Client: What chemical problem does this site on mitochondrial zinc maintenance protein 1, from Pucciniales, pose for an antibody Fv?

Consultant: It is a mostly helical surface where aromatic and aliphatic side chains lie among charged ones, so a binder must cover greasy patches without stranding charges. All structures and binding effects here are computed, not measured.

Client: The target sequence is: MTRSGILRHQAVKVYKQLIRLSDHYPDPSYNLAGKTRECFRSTMSRLEGIQDGTLREEELAKSISKAIFIRKEVEALIFLSRYRELKRRYGDTRHSPN

The starting Fv is: VH: QVQLVQSGAEVKKPGSSVKVSCKASGGPIKILIISWVRQAPGQGLEWMGWIAEIFGAANYAQKFQGRVIITADESSNTAYMELNSLKSEDTAVYYCAKMEPKPHGKHGSNEVLPFDIWGQGTMVTVSS VL: DIVLTQTPLSLPVSLGDQASISCRSSQSLQNFLGNNLLHWYLQKPGQSPKLLIYKASNRASGVPDRFSGSGSGTDFTLKISRVEAEDLGVYFCSQSLIIYALTFGAGTKLELK

Computed backbone of the complex, before any changes:
């Protein structure tokens, strides 16, 4: 597999991870899935316009790193939302009569 | 008004293990996120890992992966940190600390997770 | 891991001085929602650290208003408008942007001249 093919595979993987995470994002009005699809499409279109293959690969690698960073941010926000809900349920269960 | 009280100082030989306890009061450990942070003499703070018992999950800093085990026992309301294969550079004060989401903004999307309550620290000395 | 670089490492002051401590991050600590996930702690001699500032600029409960935090992205500052004896100790910044890889700055020791 070429370096370009490896990078493309990594980009699709991170994109799919972000789309999967957006199903769990706590603020539905933000439309994380929509923003992710738009960002991926826009980035791939911009990279197709880069004639220098070495530069295109460098820019793709930078875009992947940024996407990975955003994925980690989204994971943290989902974790905090889930923690708050579980803590609330624990309190209700411990104080419920029966 | 959660409080964290740690076990006493320990002197250990290289190659051995230490298990430090962190007893919570003022709230059930089940709903706390407990972190372990160490500080070598005259040095800064180094995060080791956390446990979120309500998720049944622990997470470890890469440096300590494979040497540290963080657990919690709901019945004793106590968290534990076990560090294996001790070396002299593991000489440090070991703290447990509660991580607390601080709400700000809408839908919890602005919450952050600082260390708001710290135990008193446990000195672990590793020497021959 | 995100590296936090504090300057200065030692800050000698006289009581009543203004003090300023810098924390610079190897990566932006601003998440995609605009929140800066940088926190400040004070460790007084012989004590455990205590939270001073969370999310760059929010004072924790019981923290005097002479402490203020500012900055965004990669550059953050803690200011003490009028240093008191109880403010002496080591100040640490920390980040919680990556909750699976939490990190601290090396510390800044605030001490009397």
């Amino acid at each position: 597999m070429t370096r370009s093919g490896i990078l493309r595979h990594q980009a699709v993987k991170v994109y799919k991870q972000l789309i999967r995470l957006s199903d769990h994002y706590p603020d539905p009005s933000y439309n994380l899935a929509g923003k992710t699809r738009e960002c991926f499409r826009s980035t791939m279109s911009r990279l197709e316009g880069i004639q220098d293959g070495t530069l295109r690969e460098e820019e793709l690698a930078k875009s992947i790193s940024k996407a990975i960073f955003i994925r980690k941010e989204v994971e943290a926000l989902i974790f905090l939302s889930r923690y708050r809900e579980l803590k609330r349920r624990y309190g209700d269960t411990r104080h419920s009569p029966n | 008004q959660v409080q964290l009280v740690q076990s006493g100082a320990e002197v250990k030989k290289p190659g051995s293990s230490v298990k430090v306890s962190c007893k919570a009061s003022g709230g059930p450990i089940k709903i706390l996120i407990i972190s372990w942070v160490r500080q070598a003499p005259g040095q800064g703070l180094e995060w080791m890992g956390w446990i979120a018992e309500i998720f049944g999950a622990a997470n470890y800093a890469q440096k300590f992966q494979g040497r540290v085990i963080i657990t919690a026992d709901e019945s004793s309301n106590t968290a534990y940190m076990e560090l294996n294969s001790l070396k002299s550079e593991d000489t440090a004060v070991y703290y447990c600390a509660k991580m607390e989401p601080k709400p700000h903004g809408k839908h919890g999307s602005n919450e952050v997770l600082p260390f708001d309550i710290w135990g008193q620290g446990t000195m672990v000395t590793v020497s021959s | 891991d995100i590296v936090l670089t504090q300057t200065p490492l030692s800050l000698p002051v006289s009581l009543g001085d203004q003090a300023s401590i810098s924390c610079r991050s190897s990566q932006s600590l601003q998440n995609f929602l605009g929140n800066n996930l940088l926190h400040w702690y004070l460790q007084k001699p012989g004590q455990s650290p205590k939270l001073l500032i969370y999310k760059a600029s929010n004072r924790a409960s019981g923290v005097p208003d002479r402490f203020s935090g500012s900055g965004s992205g990669t550059d953050f500052t803690l200011k003490i408008s009028r240093v008191e004896a109880e403010d002496l100790g080591v100040y640490f910044c920390s980040q919680s942007l990556i909750i699976y890889a939490l990190t601290f700055g090396a510390g800044t020791k605030l001490e009397l001249k």

Consultant: Numbering runs sequentially along each chain. H: and L: mark the binder's heavy and light chains, and unprefixed residues are the target's. The heavy chain starts on the stretch from F79 to Y90, the light chain mainly on F69 to F79, plus Y25 and Y30. Each variant is compared with the parent sequence, the best design so far.

Client: Would L:L97->I make the complex more or less stable?

Consultant: About equally stable, by prediction. Both isomers rest against F69 and E73 from CDR-L3, so moving the branch seems to matter little. The parent sequence stays.

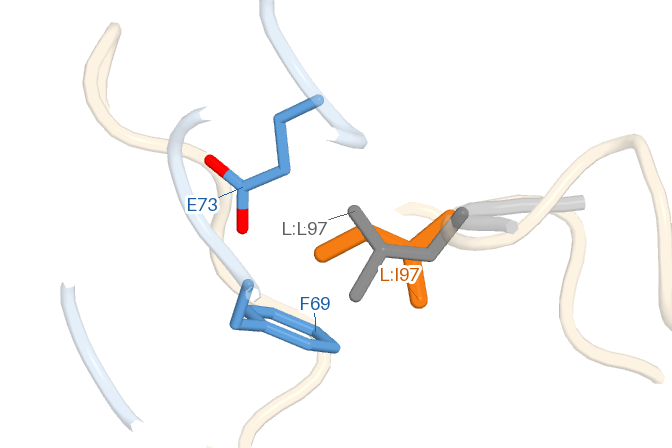
L:L97->I beside F69 and E73, with the old side chain gray, the new one orange and target residues blue. In every panel, a dashed line is a polar contact in that particular model; the text counts only contacts that most of the models share.

Client: Is the H:I31->L/H:E100->I/H:G108->A variant a tighter or looser binder?

Consultant: Looser, as modelled. In the parent sequence, H:I31 in CDR-H1 touches K87 and Y90 and hydrogen-bonds to Y83 through its backbone, while in CDR-H3, H:E100 pairs with K87 and H:G108 grazes R84. The variant cannot be placed reliably, so no single swap takes the blame.

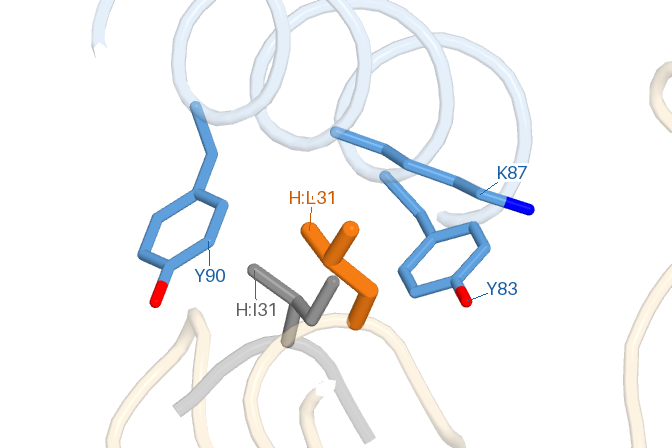
H:I31->L with Y83, K87 and Y90.

Client: Describe the change in predicted affinity from L:Q30->W/L:L33->I/L:L97->D.

Consultant: Predicted affinity falls. In CDR-L1, L:Q30 only brushes E73 and L:L33 covers Y30 and L77. Aspartate at L:97 would put a negative charge near E73, a plausible cost, but the swaps come together and the variant's pose is uncertain.

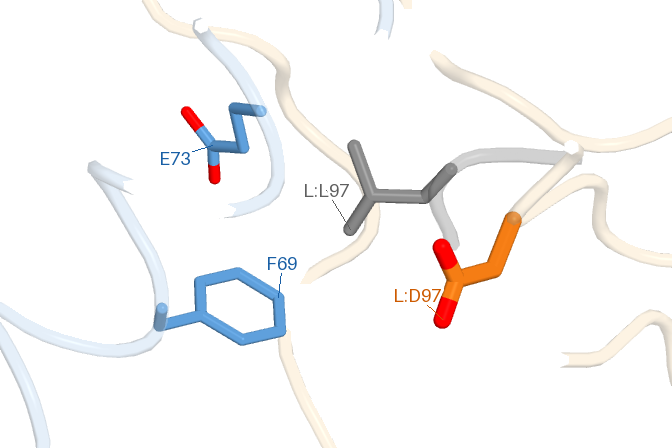
L:L97->D near F69 and E73, with the variant overlaid on the parent sequence's pose.

Client: What impact does H:I33->W/L:N31->K/L:L33->I have?

Consultant: Predicted binding strength decreases sharply. H:I33 normally lies against F79 and Y83, L:N31 against E73, and L:L33 against Y30 and L77. Tryptophan may crowd the aromatic pair, though no dependable pose emerges to show it. Both this variant and the previous one carry L:L33->I, without isolating it.

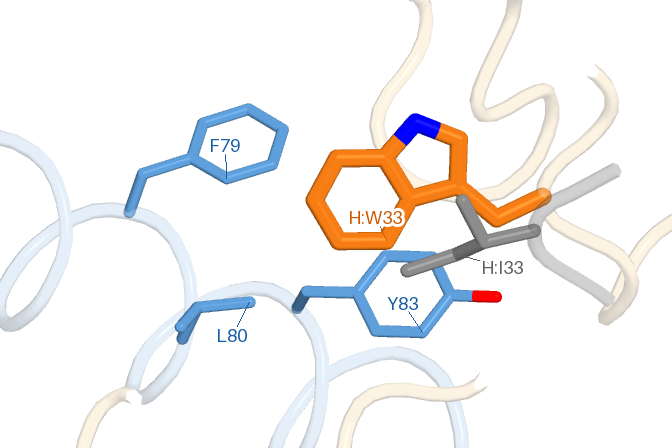
H:I33->W with F79, L80 and Y83.

Client: How does H:F55->I/L:L97->I/L:I98->L alter recognition?

Consultant: Predicted recognition improves, and this becomes the parent sequence. In CDR-H2, the smaller H:I55 keeps F79 and Y83 but releases R82 and L86. The light-chain swaps preserve their contacts, L:97 with F69 and E73, L:98 with F69 and K72.

In CDR-H3, H:G108 and H:N110 gain hydrogen bonds to R84, and H:N110 reaches L80. Meanwhile H:E100 loses K87, H:E111 loses packing against R84, and H:I33 leaves F79. L:L97->I is neutral alone, which points toward the other swaps or the combination.

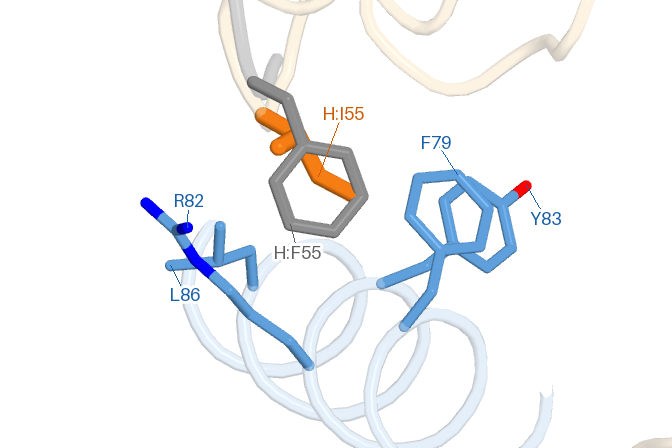
H:F55->I with F79, R82, Y83 and L86.

Client: Would H:A52->V make the complex more or less stable?

Consultant: Predicted stability is about equal. Alanine in CDR-H2 just reaches F79, whereas valine meets both F79 and Y83. There seems to be room, but filling it earns nothing, and alanine stays.

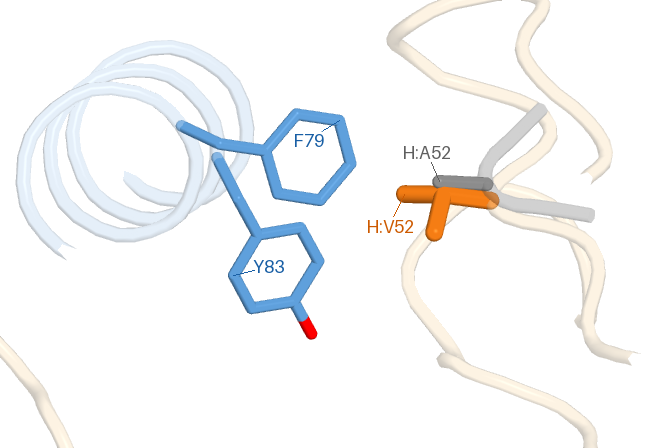
H:A52->V beside F79 and Y83.

Client: Is the H:I31->Y variant tighter or looser?

Consultant: It is predicted to be looser. Tyrosine keeps the backbone bond to Y83 and contact with Y90, but trades K87 for G91. H:P28, H:K30 and H:I54 all lose Y90, suggesting that the ring disrupts the cluster around it. Salt bridges gained from H:E100 to K87 and H:E111 to R84 do not compensate.

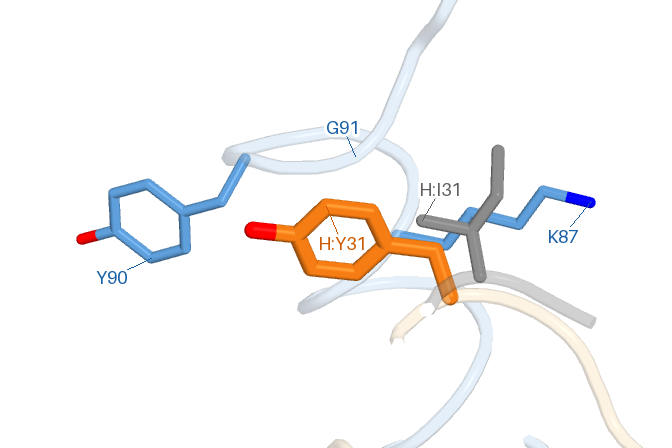
H:I31->Y with K87, Y90 and G91.

Client: What happens to predicted affinity with H:K30->R/H:I31->L/H:I33->L?

Consultant: Predicted affinity falls. These CDR-H1 swaps keep Y83 engaged, but H:30 and H:31 both let go of Y90, as does H:P28, with H:L31 reaching G91 instead. H:G108 and H:N110 lose their hydrogen bonds to R84, although H:E100 regains K87. Uncovering Y90 may again be the cost.

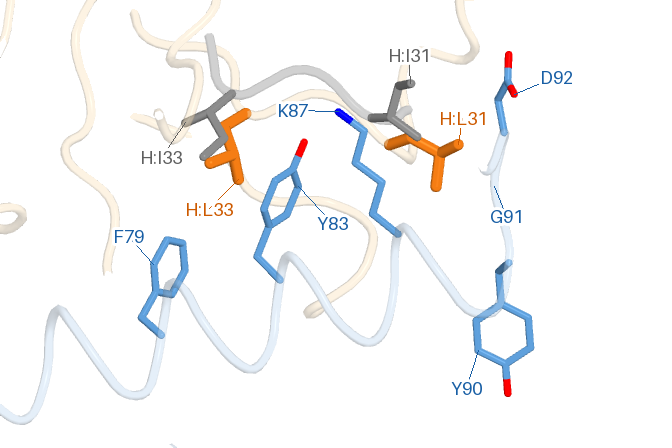
H:I31->L/H:I33->L with F79, Y83, K87, Y90, G91 and D92.

Client: Identify the impact of H:P114->L.

Consultant: Modelled binding strength increases, making this the new parent sequence. Neither residue at this CDR-H3 position holds a lasting target contact. H:E111 gains a salt bridge to R84, while H:G108 and H:N110 give up their bonds to it and H:N110 leaves L80. Removing proline's backbone constraint may let the loop settle differently, an indirect effect.

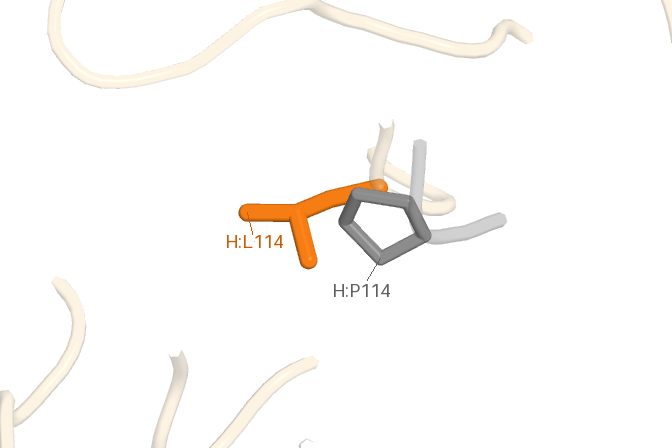
H:P114->L, with no target residue close enough to draw.

Client: How does H:I33->L alter recognition?

Consultant: Predicted recognition is essentially unchanged. Isoleucine touches F79 and Y83 in this parent sequence; leucine drops F79 but adds a backbone hydrogen bond to Y83. The trade appears even, and isoleucine stays.

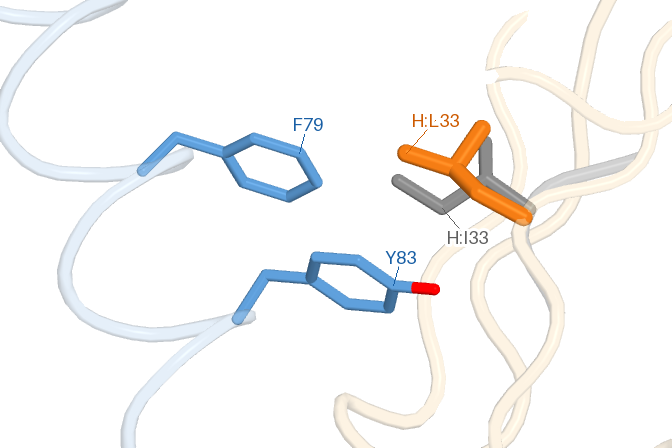
H:I33->L beside F79 and Y83.

Client: Would L:N31->F make the complex more or less stable?

Consultant: Much less stable, by prediction. Asparagine now only skims E73. Phenylalanine presses against E73 and L77, but its neighbour L:F32 loses Y25, Y30 and V74. The new ring apparently displaces a more valuable one.

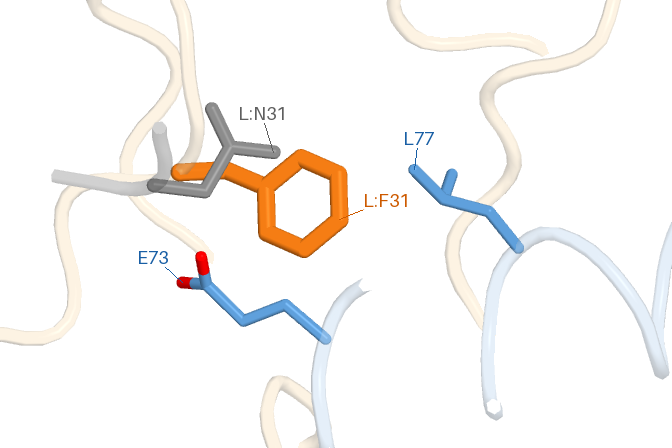
L:N31->F with E73 and L77.

Client: Is the H:I31->L/H:A52->V/H:E111->Q variant tighter or looser?

Consultant: Neither; predicted affinity roughly matches the parent sequence, which stays. H:L31 preserves isoleucine's contacts, H:V52 adds Y83, and H:Q111 replaces the salt bridge with packing against L80 and R84. H:A57 gains F79, L:I99 shifts from F79 to L80, and H:P28 loses Y90. So leucine at H:31 is tolerable in this setting, where it still holds Y90.

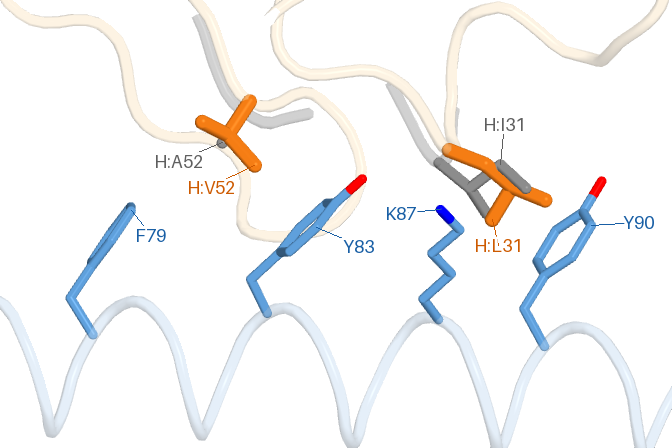
H:I31->L/H:A52->V with F79, Y83, K87 and Y90.

Client: Describe the change from H:E111->Q alone.

Consultant: Predicted affinity holds steady. Neutral glutamine gives up the R84 salt bridge and leans on L80. That ion pair looks dispensable, so it is unlikely to explain the gain from H:P114->L by itself. Glutamate stays.

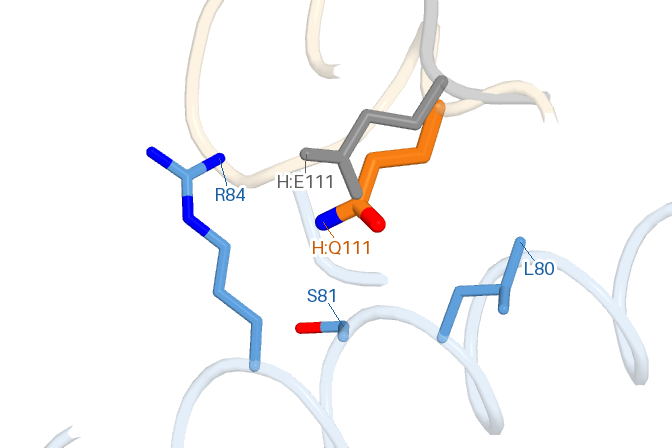
H:E111->Q with L80, S81 and R84.

Client: What impact does L:F32->R have?

Consultant: Predicted binding strength decreases. Phenylalanine nestles among Y25, Y30, I70, E73, V74 and L77, with a backbone hydrogen bond to E73. Arginine keeps that bond, adds a salt bridge to E73 and hydrogen-bonds to Y30, but abandons Y25, I70, V74 and L77. L:L33 also loses Y30, and L:I97 loses E73. Polar gains apparently cannot replace the nonpolar packing.

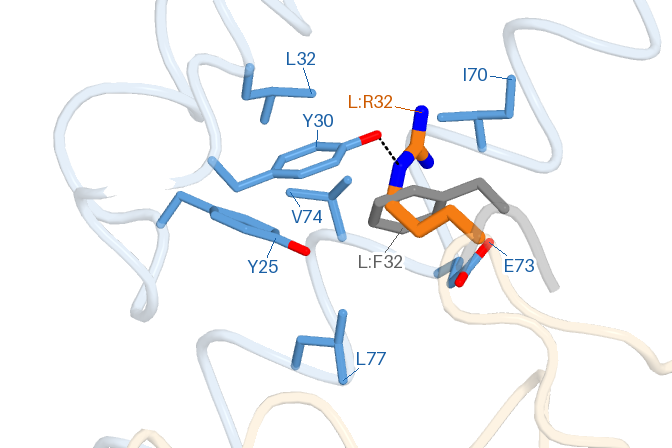
L:F32->R with the target's Y25, Y30, L32, I70, E73, V74 and L77.

Client: How does H:W50->V alter recognition?

Consultant: Predicted recognition worsens. Tryptophan in CDR-H2 lies against F79, while valine makes no lasting target contact. It is presumably too short to reach that ring.

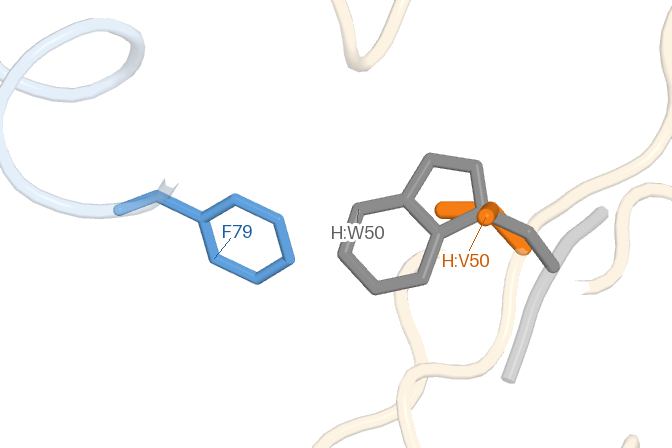
H:W50->V near F79.

Client: Would L:F32->Y make the complex more or less stable?

Consultant: Far less stable, as computed. Tyrosine hydrogen-bonds to Y25 and retains Y30, L77 and the backbone bond, but loses packing with I70, E73 and V74, while L:L33 loses Y30. The hydroxyl probably forces the ring out of position. As with arginine, a polar group here comes at the expense of fit.

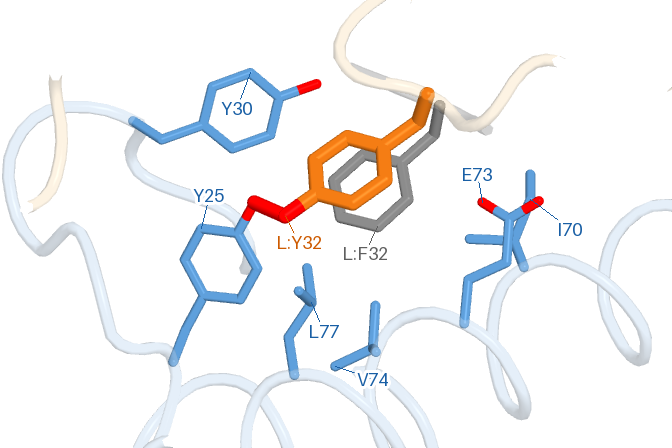
L:F32->Y with Y25, Y30, I70, E73, V74 and L77.

Client: Is the H:K30->R variant tighter or looser?

Consultant: Neither, by prediction, so lysine stays. Both long, basic side chains lie against Y90. Each of the three CDR-H1 swaps that hurt together thus looks tolerable in another setting, so their combination or the earlier parent sequence may be responsible.

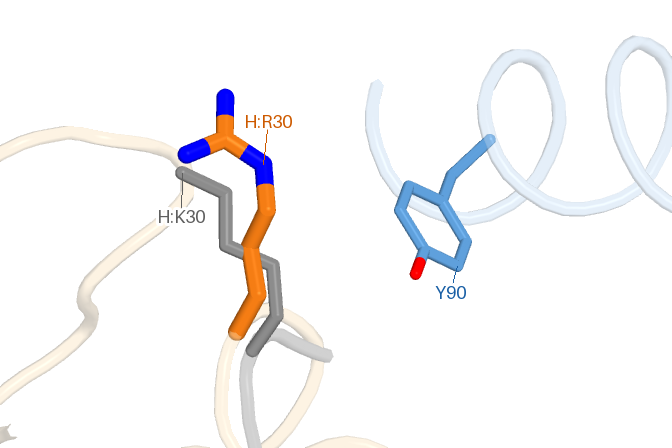
H:K30->R beside Y90.

Client: What happens to predicted affinity with H:A57->T?

Consultant: Predicted affinity holds steady. Alanine in CDR-H2 has no persistent contact here and threonine merely grazes F79, probably too peripheral a touch to matter. Alanine stays.

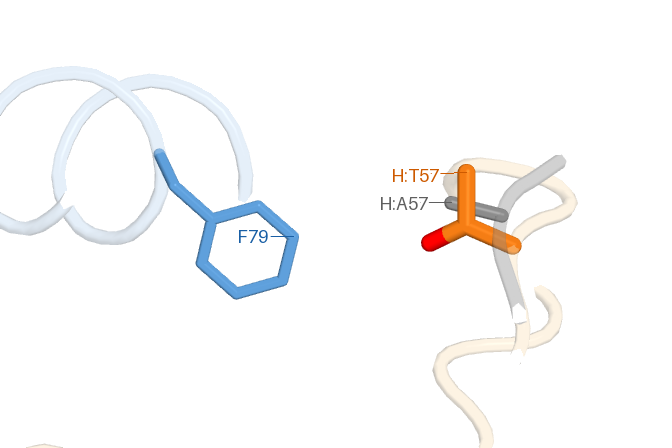
H:A57->T near F79.

Client: Which design comes out best?

Consultant: The one carrying H:F55->I/H:P114->L/L:L97->I/L:I98->L. It is predicted to bind far better than the start, with a confidently modelled interface.

Its sequence is: VH: QVQLVQSGAEVKKPGSSVKVSCKASGGPIKILIISWVRQAPGQGLEWMGWIAEIIGAANYAQKFQGRVIITADESSNTAYMELNSLKSEDTAVYYCAKMEPKPHGKHGSNEVLLFDIWGQGTMVTVSS VL: DIVLTQTPLSLPVSLGDQASISCRSSQSLQNFLGNNLLHWYLQKPGQSPKLLIYKASNRASGVPDRFSGSGSGTDFTLKISRVEAEDLGVYFCSQSILIYALTFGAGTKLELK

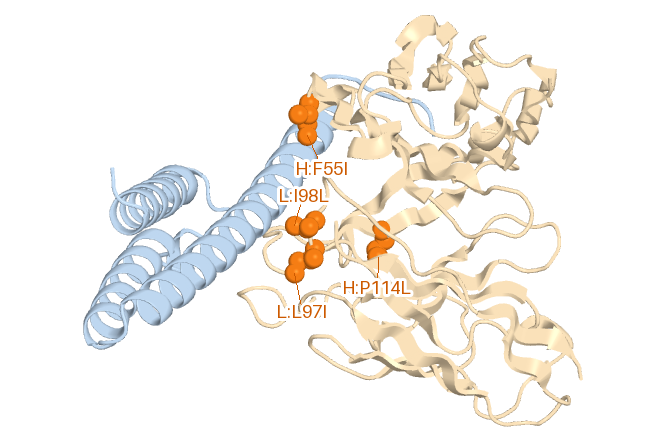
The final complex, with the target pale blue, the binder pale orange and side chains differing from the start as orange spheres.

Client: So what does this target want from a binder?

Consultant: The predictions favor well-fitted nonpolar packing. They want phenylalanine at L:32, among Y25, Y30, I70, V74 and L77, with the modest asparagine beside it at L:31. They favor tryptophan at H:50 against F79, and isoleucine or leucine at H:31 and H:33 along Y83, with Y90 kept covered by H:31 and its neighbours. Branched aliphatic residues suit H:55 against F79 and Y83, and L:97 and L:98 against F69. Leucine is preferred to proline at H:114, despite lying off the contact surface.

The predictions disfavor arginine or tyrosine at L:32, added rings at L:31 or H:31, and shrinking H:50. Extra bulk at H:52 or H:57 brings no clear benefit, and salt bridges to E73, R84 or K87 appear a poor exchange for lost packing.